The target is a LexA repressor DNA-binding domain-containing protein from Streptomyces.

Target sequence: MHRVEHLTDIQERILRCIRQAIVDHGEAPTVREIGDAVGMSSRSSVHYQLVELEAKHAIVREPGRSRGIRLA

Starting nanobody, numbered sequentially along the chain: EVQLLESGGGEVQPGGSLRLSCAASGFTFSDYIMSWYRQAPGKQREWVSVIFIDGPIVYAESVKGRFTISRDNAKNTLYLQMSSLRAEDTAVYYCAKEDDMDDVGPVYWGQGTLVTVKP

A model of the two together, with the target as the first chain:
Amino acid sequence: MHRVEHLTDIQERILRCIRQAIVDHGEAPTVREIGDAVGMSSRSSVHYQLVELEAKHAIVREPGRSRGIRLA
Amino acid sequence: EVQLLESGGGEVQPGGSLRLSCAASGFTFSDYIMSWYRQAPGKQREWVSVIFIDGPIVYAESVKGRFTISRDNAKNTLYLQMSSLRAEDTAVYYCAKEDDMDDVGPVYWGQGTLVTVKP
Repeated sequence: MHRVEHLTDIQERILRCIRQAIVDHGEAPTVREIGDAVGMSSRSSVHYQLVELEAKHAIVREPGRSRGIRLA
Repeated sequence: EVQLLESGGGEVQPGGSLRLSCAASGFTFSDYIMSWYRQAPGKQREWVSVIFIDGPIVYAESVKGRFTISRDNAKNTLYLQMSSLRAEDTAVYYCAKEDDMDDVGPVYWGQGTLVTVKP
């Protein structure tokens, strides 16, 4: 049984940022663009949240591809 | 040039243990997020575990409690301690450099090391 786990407030903000970028520009945001949008200056902190979101089945990261985030 | 060289793979019985190593060179190892991925026959490559620069670790649910990722920045080496191994853990395991300049990918991959869990 697969289900989306409970998201933290920052994780919800990041997911909203990803969705909006896809709507506005037709492609996912970069790590830097996410950090700028949600006020996180550390790329490592943004990456951690993305890995957590993937572990919670909210997104899929496509390594080796530019702008390689997809919504689940 | 970035080089990732995995070792420690082999054949093991169910319930057994193996320790994988990844020797890294060509970049400042301590500045980058590192991870393990695996690819089983006929399946897509999947992430196994990620270790962050400042220490946080995330595991895929399928390996949580059985695998332990670690790094030794002084030796430029990434490790994966695998225990309670099962047939479904049979795969080629890849060391990966997670960070890139623009996105969550691309990652740089090693050549892989084969882990076979015998029935």

Nothing here comes from a binding experiment; every structure and outcome is a prediction.

## Round 1: Pro56Lys

Pro56, in the binder's CDR2, rests against target Tyr48. Replacing it with lysine is predicted to be advantageous, and Lys56 enters the working design. Lysine keeps the Tyr48 contact, while binder Glu98 gains a hydrogen bond to target His47, so the benefit may be indirect.

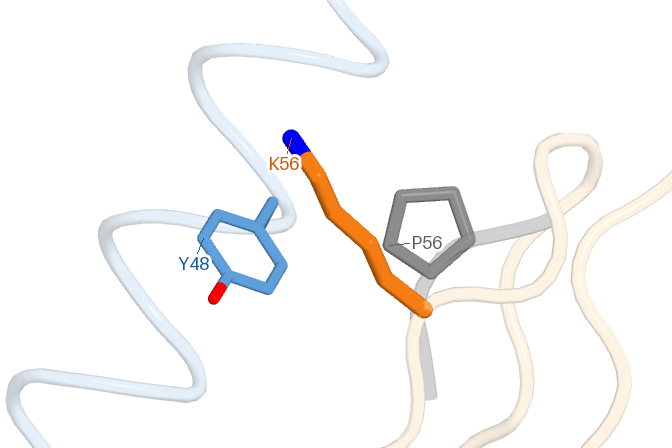
Pro56Lys beside target Tyr48, with the old side chain gray, the new one orange and the target blue. These views use one predicted model apiece and draw its polar contacts as dashes; a bond that most other predictions lack is treated as absent in the text.

## Round 2: Ile53Pro

Ile53 in CDR2 has no lasting contact with the target. With proline, the modelled interaction gets much stronger, and the substitution is kept. Pro53 only grazes target Ser44, but CDR3 gains backbone hydrogen bonds to target His47 and Arg65, while Glu98 leaves His47. Proline's restricted backbone may favor a shape that seats the loops better.

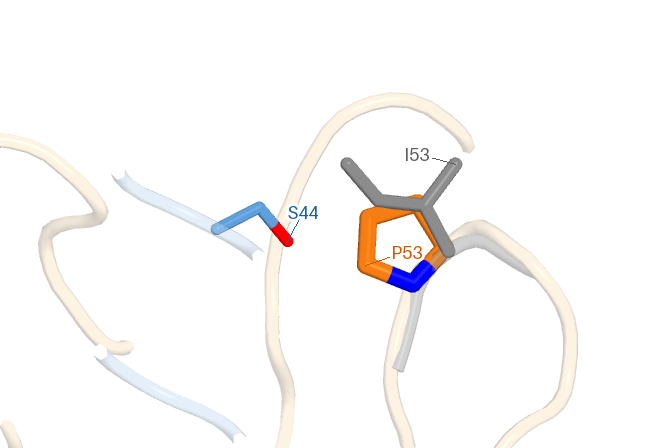
Ile53Pro with target Ser44.

## Round 3: Asp102Tyr

In CDR3, Asp102 touches target Thr30, hydrogen-bonds to the Arg32 backbone and forms a salt bridge with Arg43. The tyrosine variant ranks far worse than the working design. Its ring merely brushes target Val31 and Arg43, and both backbone bonds gained in round 2 disappear. The carboxylate probably anchors the loop.

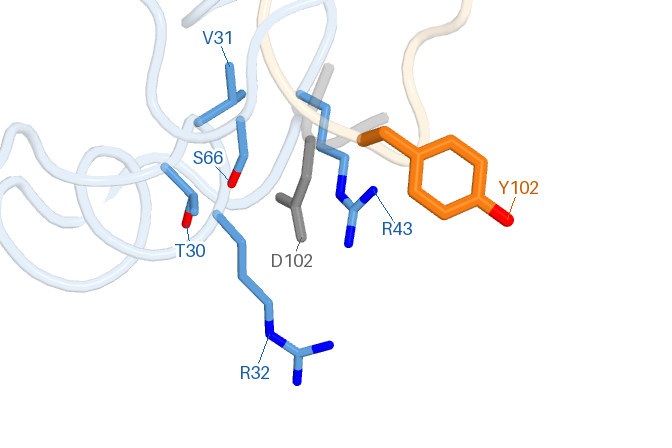
Asp102Tyr among target Thr30, Val31, Arg32 and Arg43.

## Round 4: Asp102Tyr/Val104Ala

Asp102 engages target Thr30, Arg32 and Arg43. Nearby in CDR3, Val104 lies against target Arg61 and Ile69 and pairs its backbone with Gly64 and Arg65. Together, the substitutions are predicted to be severely damaging. The variant cannot be placed reliably on the target, so its contacts are unknown.

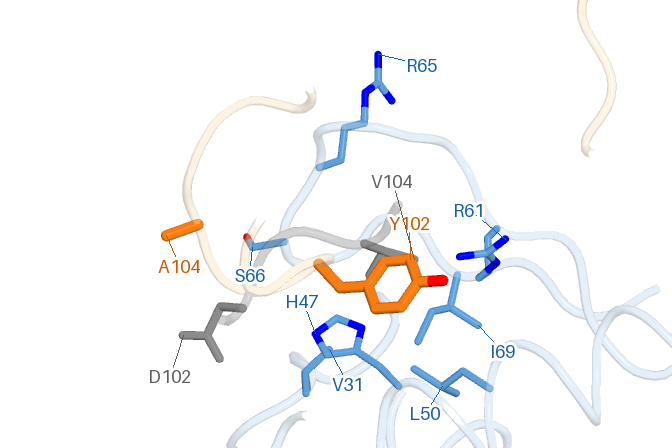
Asp102Tyr/Val104Ala overlaid on the working design's pose, with target Val31, His47, Arg61 and Ile69.

## Round 5: Phe52Leu/Asp100Lys

Phe52 in CDR2 covers His47, Tyr48 and Val51 on a target helix, while Asp100 in CDR3 skims target Arg43 and His47. The modelled interaction gets much weaker. Leu52 retains only Tyr48, and Lys100 stays at the margin. Lost aromatic packing or a positive charge near Arg43 could each be responsible.

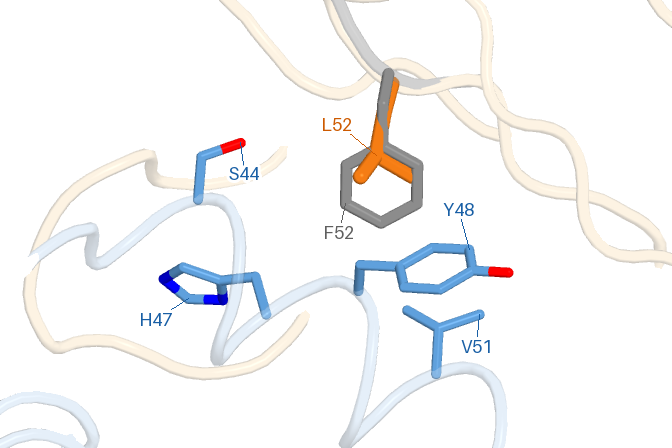
Phe52Leu with target Ser44, His47, Tyr48 and Val51.

## Round 6: Glu98Ile

Glu98 in CDR3 forms a salt bridge with target Arg61. Isoleucine is predicted to be tolerated, ranking about the same, and the working design keeps glutamate. Ile98 makes only faint contact with target His47 and Arg61. The salt bridge seems dispensable, perhaps because the binder's Val104 backbone now bonds to Arg61.

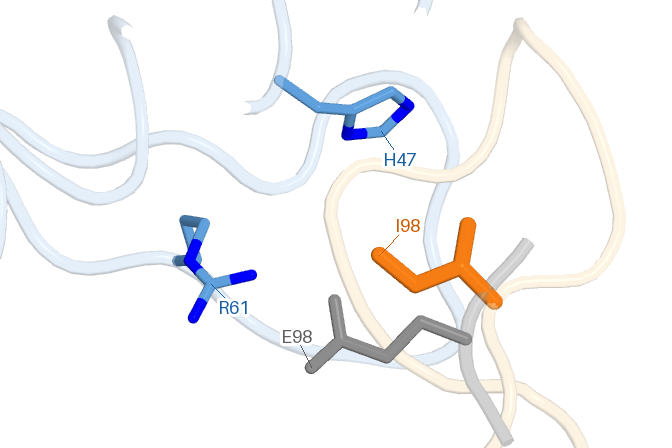
Glu98Ile with target His47 and Arg61.

## Round 7: Met101Asp

Met101 in CDR3 hydrogen-bonds to target His47 through its backbone. Aspartate ranks better and is carried forward. The same bond persists, so the contacts do not explain the gain, though a small acidic residue may suit this arginine-rich surface.

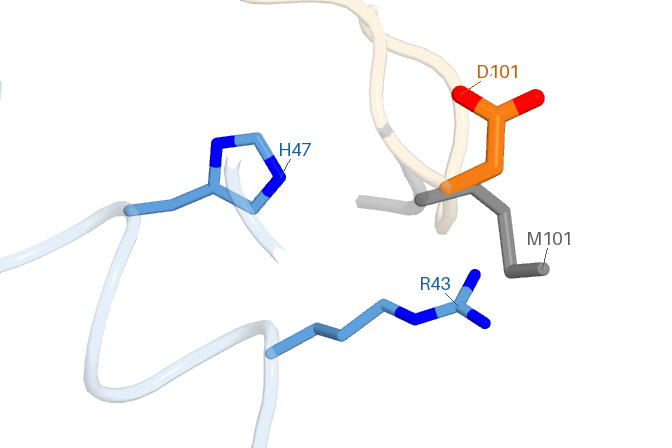
Met101Asp near target Arg43 and His47.

## Round 8: Pro106Phe

Pro106 in CDR3 sits against target Pro63 and shares a backbone hydrogen bond with Gly64. Phenylalanine makes the modelled interaction far weaker. It leans on Gly64 but keeps neither original interaction, and binder Trp47 loses its hydrogen bond to target Glu54. Compact, rigid proline probably fits this target loop more closely.

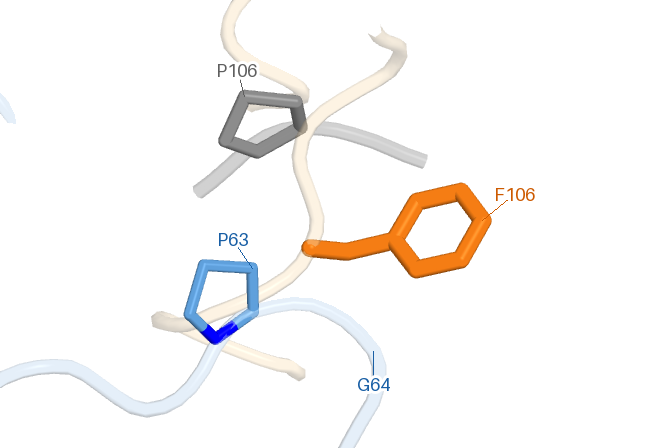
Pro106Phe beside target Pro63 and Gly64.

## Round 9: Tyr59Leu/Asp101Tyr

Tyr59 in CDR2 just reaches target Ala55, and the binder's Asp101 backbone bonds to target His47. This pair ranks far worse. Leu59 remains peripheral, while Tyr101 keeps the bond and adds packing against target Arg43 and His47. Losing the negative charge may outweigh that packing, but this round cannot separate the substitutions.

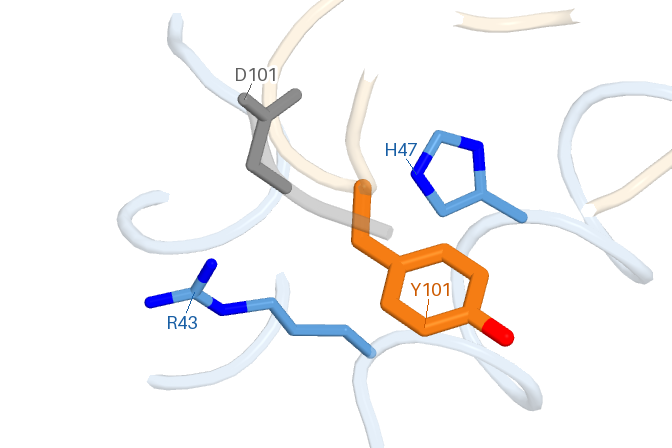
Asp101Tyr with target Arg43 and His47.

## Round 10: Asp102Ser

In the working design, Asp102 now touches target Thr30 and holds Arg32 by a salt bridge and a hydrogen bond to its backbone. Serine is predicted to be highly damaging. No dependable binding geometry emerges, which suggests that a small polar group cannot stand in for the carboxylate.

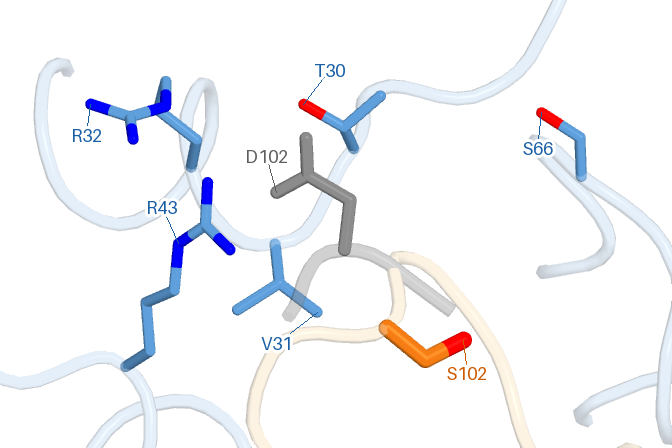
Asp102Ser with target Thr30, Arg32 and Arg43.

## Round 11: Tyr32Ser/Val104Ala

Tyr32 in CDR1 has no consistent target partner, whereas binder Val104 nestles against target Arg61, Gly68 and Ile69. The modelled interaction gets weaker. Ser32 is likewise unengaged, and Ala104 shifts onto target His47, with a backbone bond to Arg61. Reduced hydrophobic bulk at 104 is a plausible cause, though an indirect effect of Ser32 remains possible.

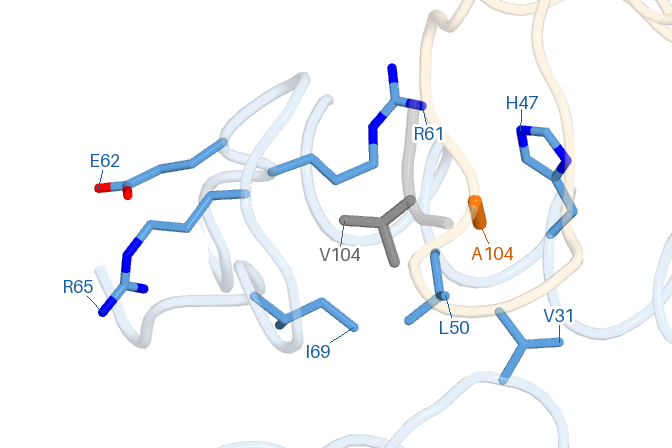
Val104Ala among target His47, Arg61, Arg65 and Ile69.

## Round 12: Asp101Tyr

Binder Asp101, whose backbone bonds to target His47, now changes alone. The variant ranks far worse. Tyr101 lies against target Arg43 without the His47 bond, and binder Val104 loses its backbone pairing with target Arg65. This substitution could therefore account for round 9, probably through added bulk, lost charge or both.

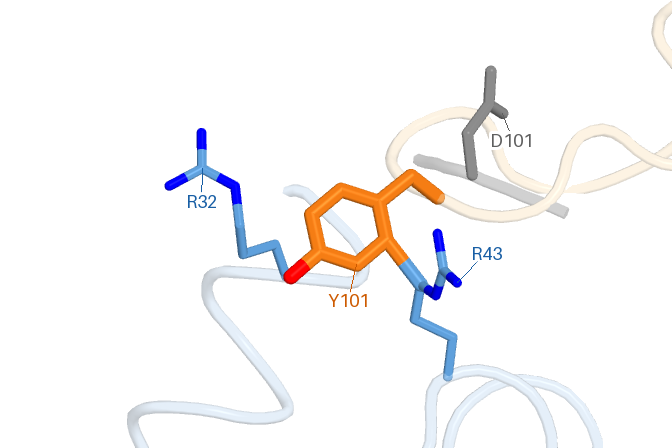
Asp101Tyr near target Arg32 and Arg43.

## Round 13: Glu98Tyr/Val107Asp

Within CDR3, Glu98 pairs with the charge of target Arg61, and Val107 lightly touches target Gly64. The combination is predicted to be advantageous, and both substitutions join the working design. Tyr98 rests on target His47 and hydrogen-bonds to Arg61, while Asp107 makes no stable contact. The salt bridge from binder Asp102 returns to target Arg43. Tyrosine's reach to two partners may help, as may the relocated negative charge, but neither substitution is tested alone.

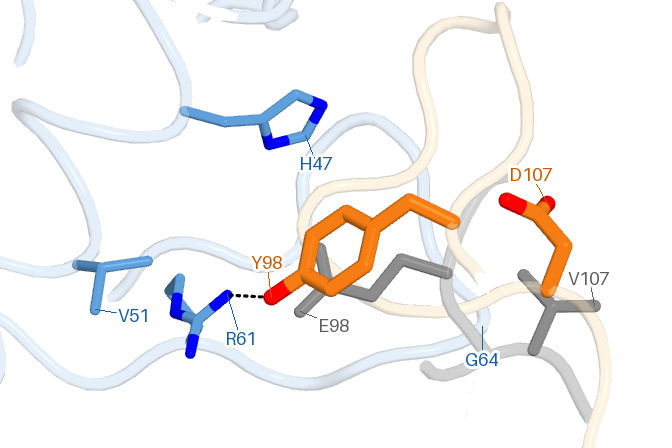
Glu98Tyr/Val107Asp with target His47, Val51, Arg61 and Gly64.

## Round 14: Asp102Gln/Val104Phe

Binder Asp102 contacts target Thr30, Arg32 and Arg43, and binder Val104 fits among target Arg61, Glu62, Gly68 and Ile69. Changing both leaves the modelled interaction much weaker. Gln102 makes only a backbone bond with target Val31. Phe104 reaches target Leu50, Val51 and Ile59 but gives up the backbone bonds to Arg61 and Arg65. Wider hydrophobic contact apparently cannot offset a lost charge and a rearranged loop.

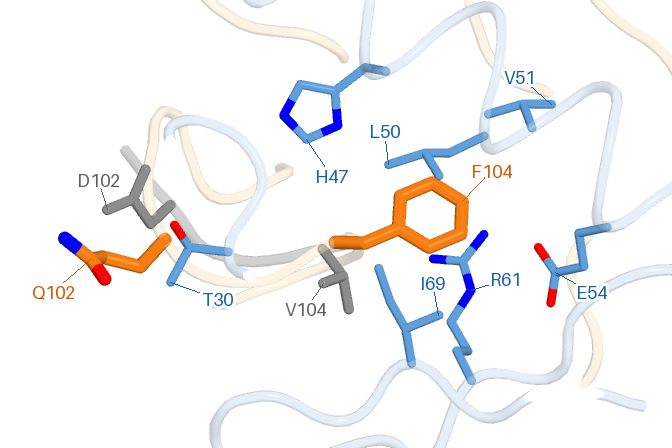
Asp102Gln/Val104Phe with target Thr30, Leu50, Val51, Arg61 and Ile69.

## Round 15: Asp102Tyr

This substitution returns in the updated working design, where Asp102 engages target Thr30, Arg32 and Arg43. Again it ranks far worse. Tyr102 loses all three partners and scarcely reaches target His47, so the acidic residues added at binder positions 101 and 107 appear unable to compensate.

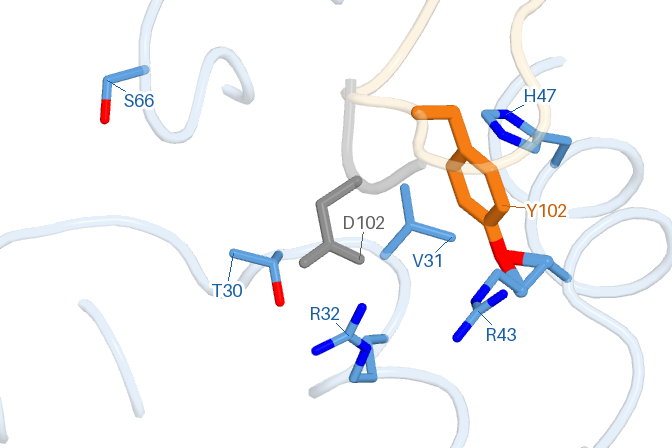
Asp102Tyr with target Thr30, Arg32, Arg43 and His47.

## Round 16: Pro53Ser

Binder Pro53 makes glancing contact with target Ser44. Serine is predicted to be damaging. It finds no regular partner, binder Ile33 leaves Ser44, and binder Asp102 loses its bond to the target's Arg32 backbone. As in round 2, proline seems to act through loop shape.

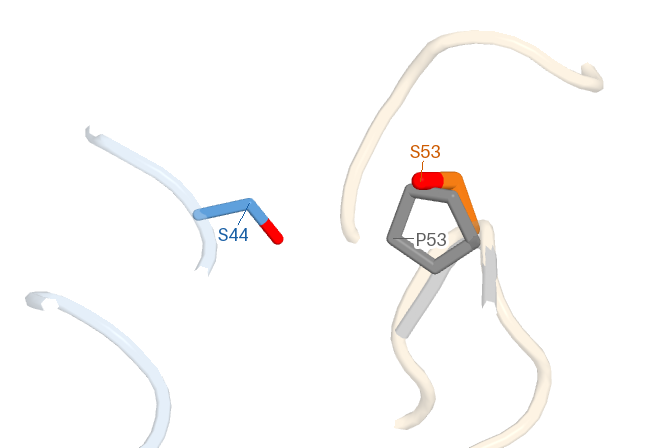
Pro53Ser with target Ser44.

## Round 17: Phe52Asn

The ring of binder Phe52 spans target His47, Tyr48 and Val51. With asparagine, the design ranks far worse. Its placement on the target is uncertain, but a short polar side chain is unlikely to cover this partly hydrophobic helix face.

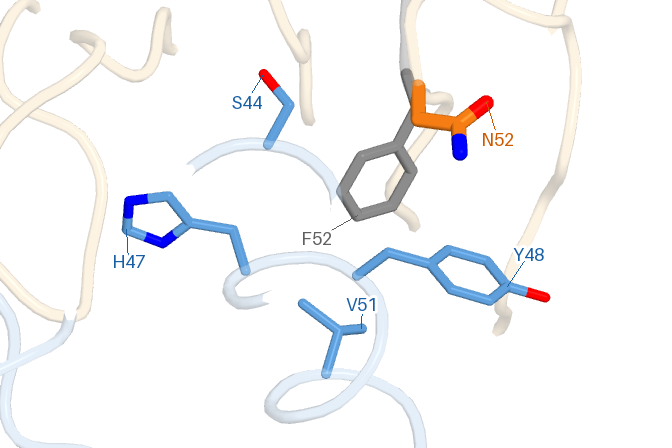
Phe52Asn with target Ser44, His47, Tyr48 and Val51.

## The final design and the target's preferences

The best design comes from round 13 and ranks far better than the start. It carries Ile53Pro/Pro56Lys/Glu98Tyr/Met101Asp/Val107Asp, and its interface is predicted with confidence.

Final sequence: EVQLLESGGGEVQPGGSLRLSCAASGFTFSDYIMSWYRQAPGKQREWVSVIFPDGKIVYAESVKGRFTISRDNAKNTLYLQMSSLRAEDTAVYYCAKYDDDDDVGPDYWGQGTLVTVKP

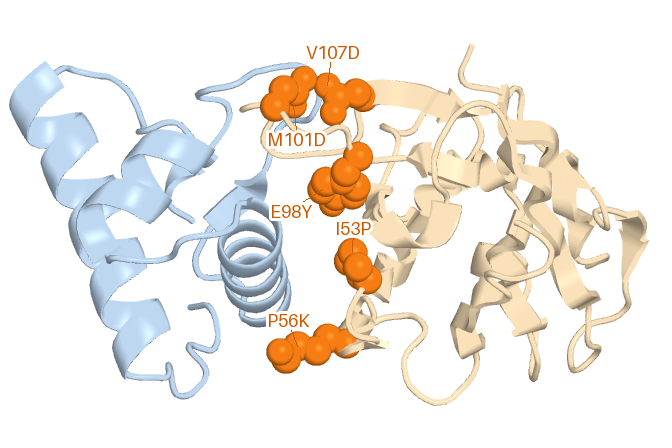
The final complex, with the target pale blue, the binder pale orange and side chains that differ from the start as orange spheres.

The predictions favor hydrophobic cover for the target helix bearing His47, Tyr48 and Val51, with aromatic Phe52 on the binder. Binder Ile33, Trp47, Val50 and Val58 also line this helix, though none is varied. In CDR2, proline is preferred at 53 and lysine over proline at 56.

In CDR3, the predictions favor aspartate at 101 and at 102, near target Arg32 and Arg43. Compact Val104 and Pro106 suit the target's strands and loop from Arg61 to Ile69. Binder position 98 is more permissive, with tyrosine favored when accompanied by Asp107.

The changes to avoid, on these predictions, are removing the carboxylate at 102, putting tyrosine at 101 or phenylalanine at 106, and placing a small polar residue at 52 or 53. Shrinking or enlarging Val104 also looks unfavorable, although that evidence comes only from paired substitutions.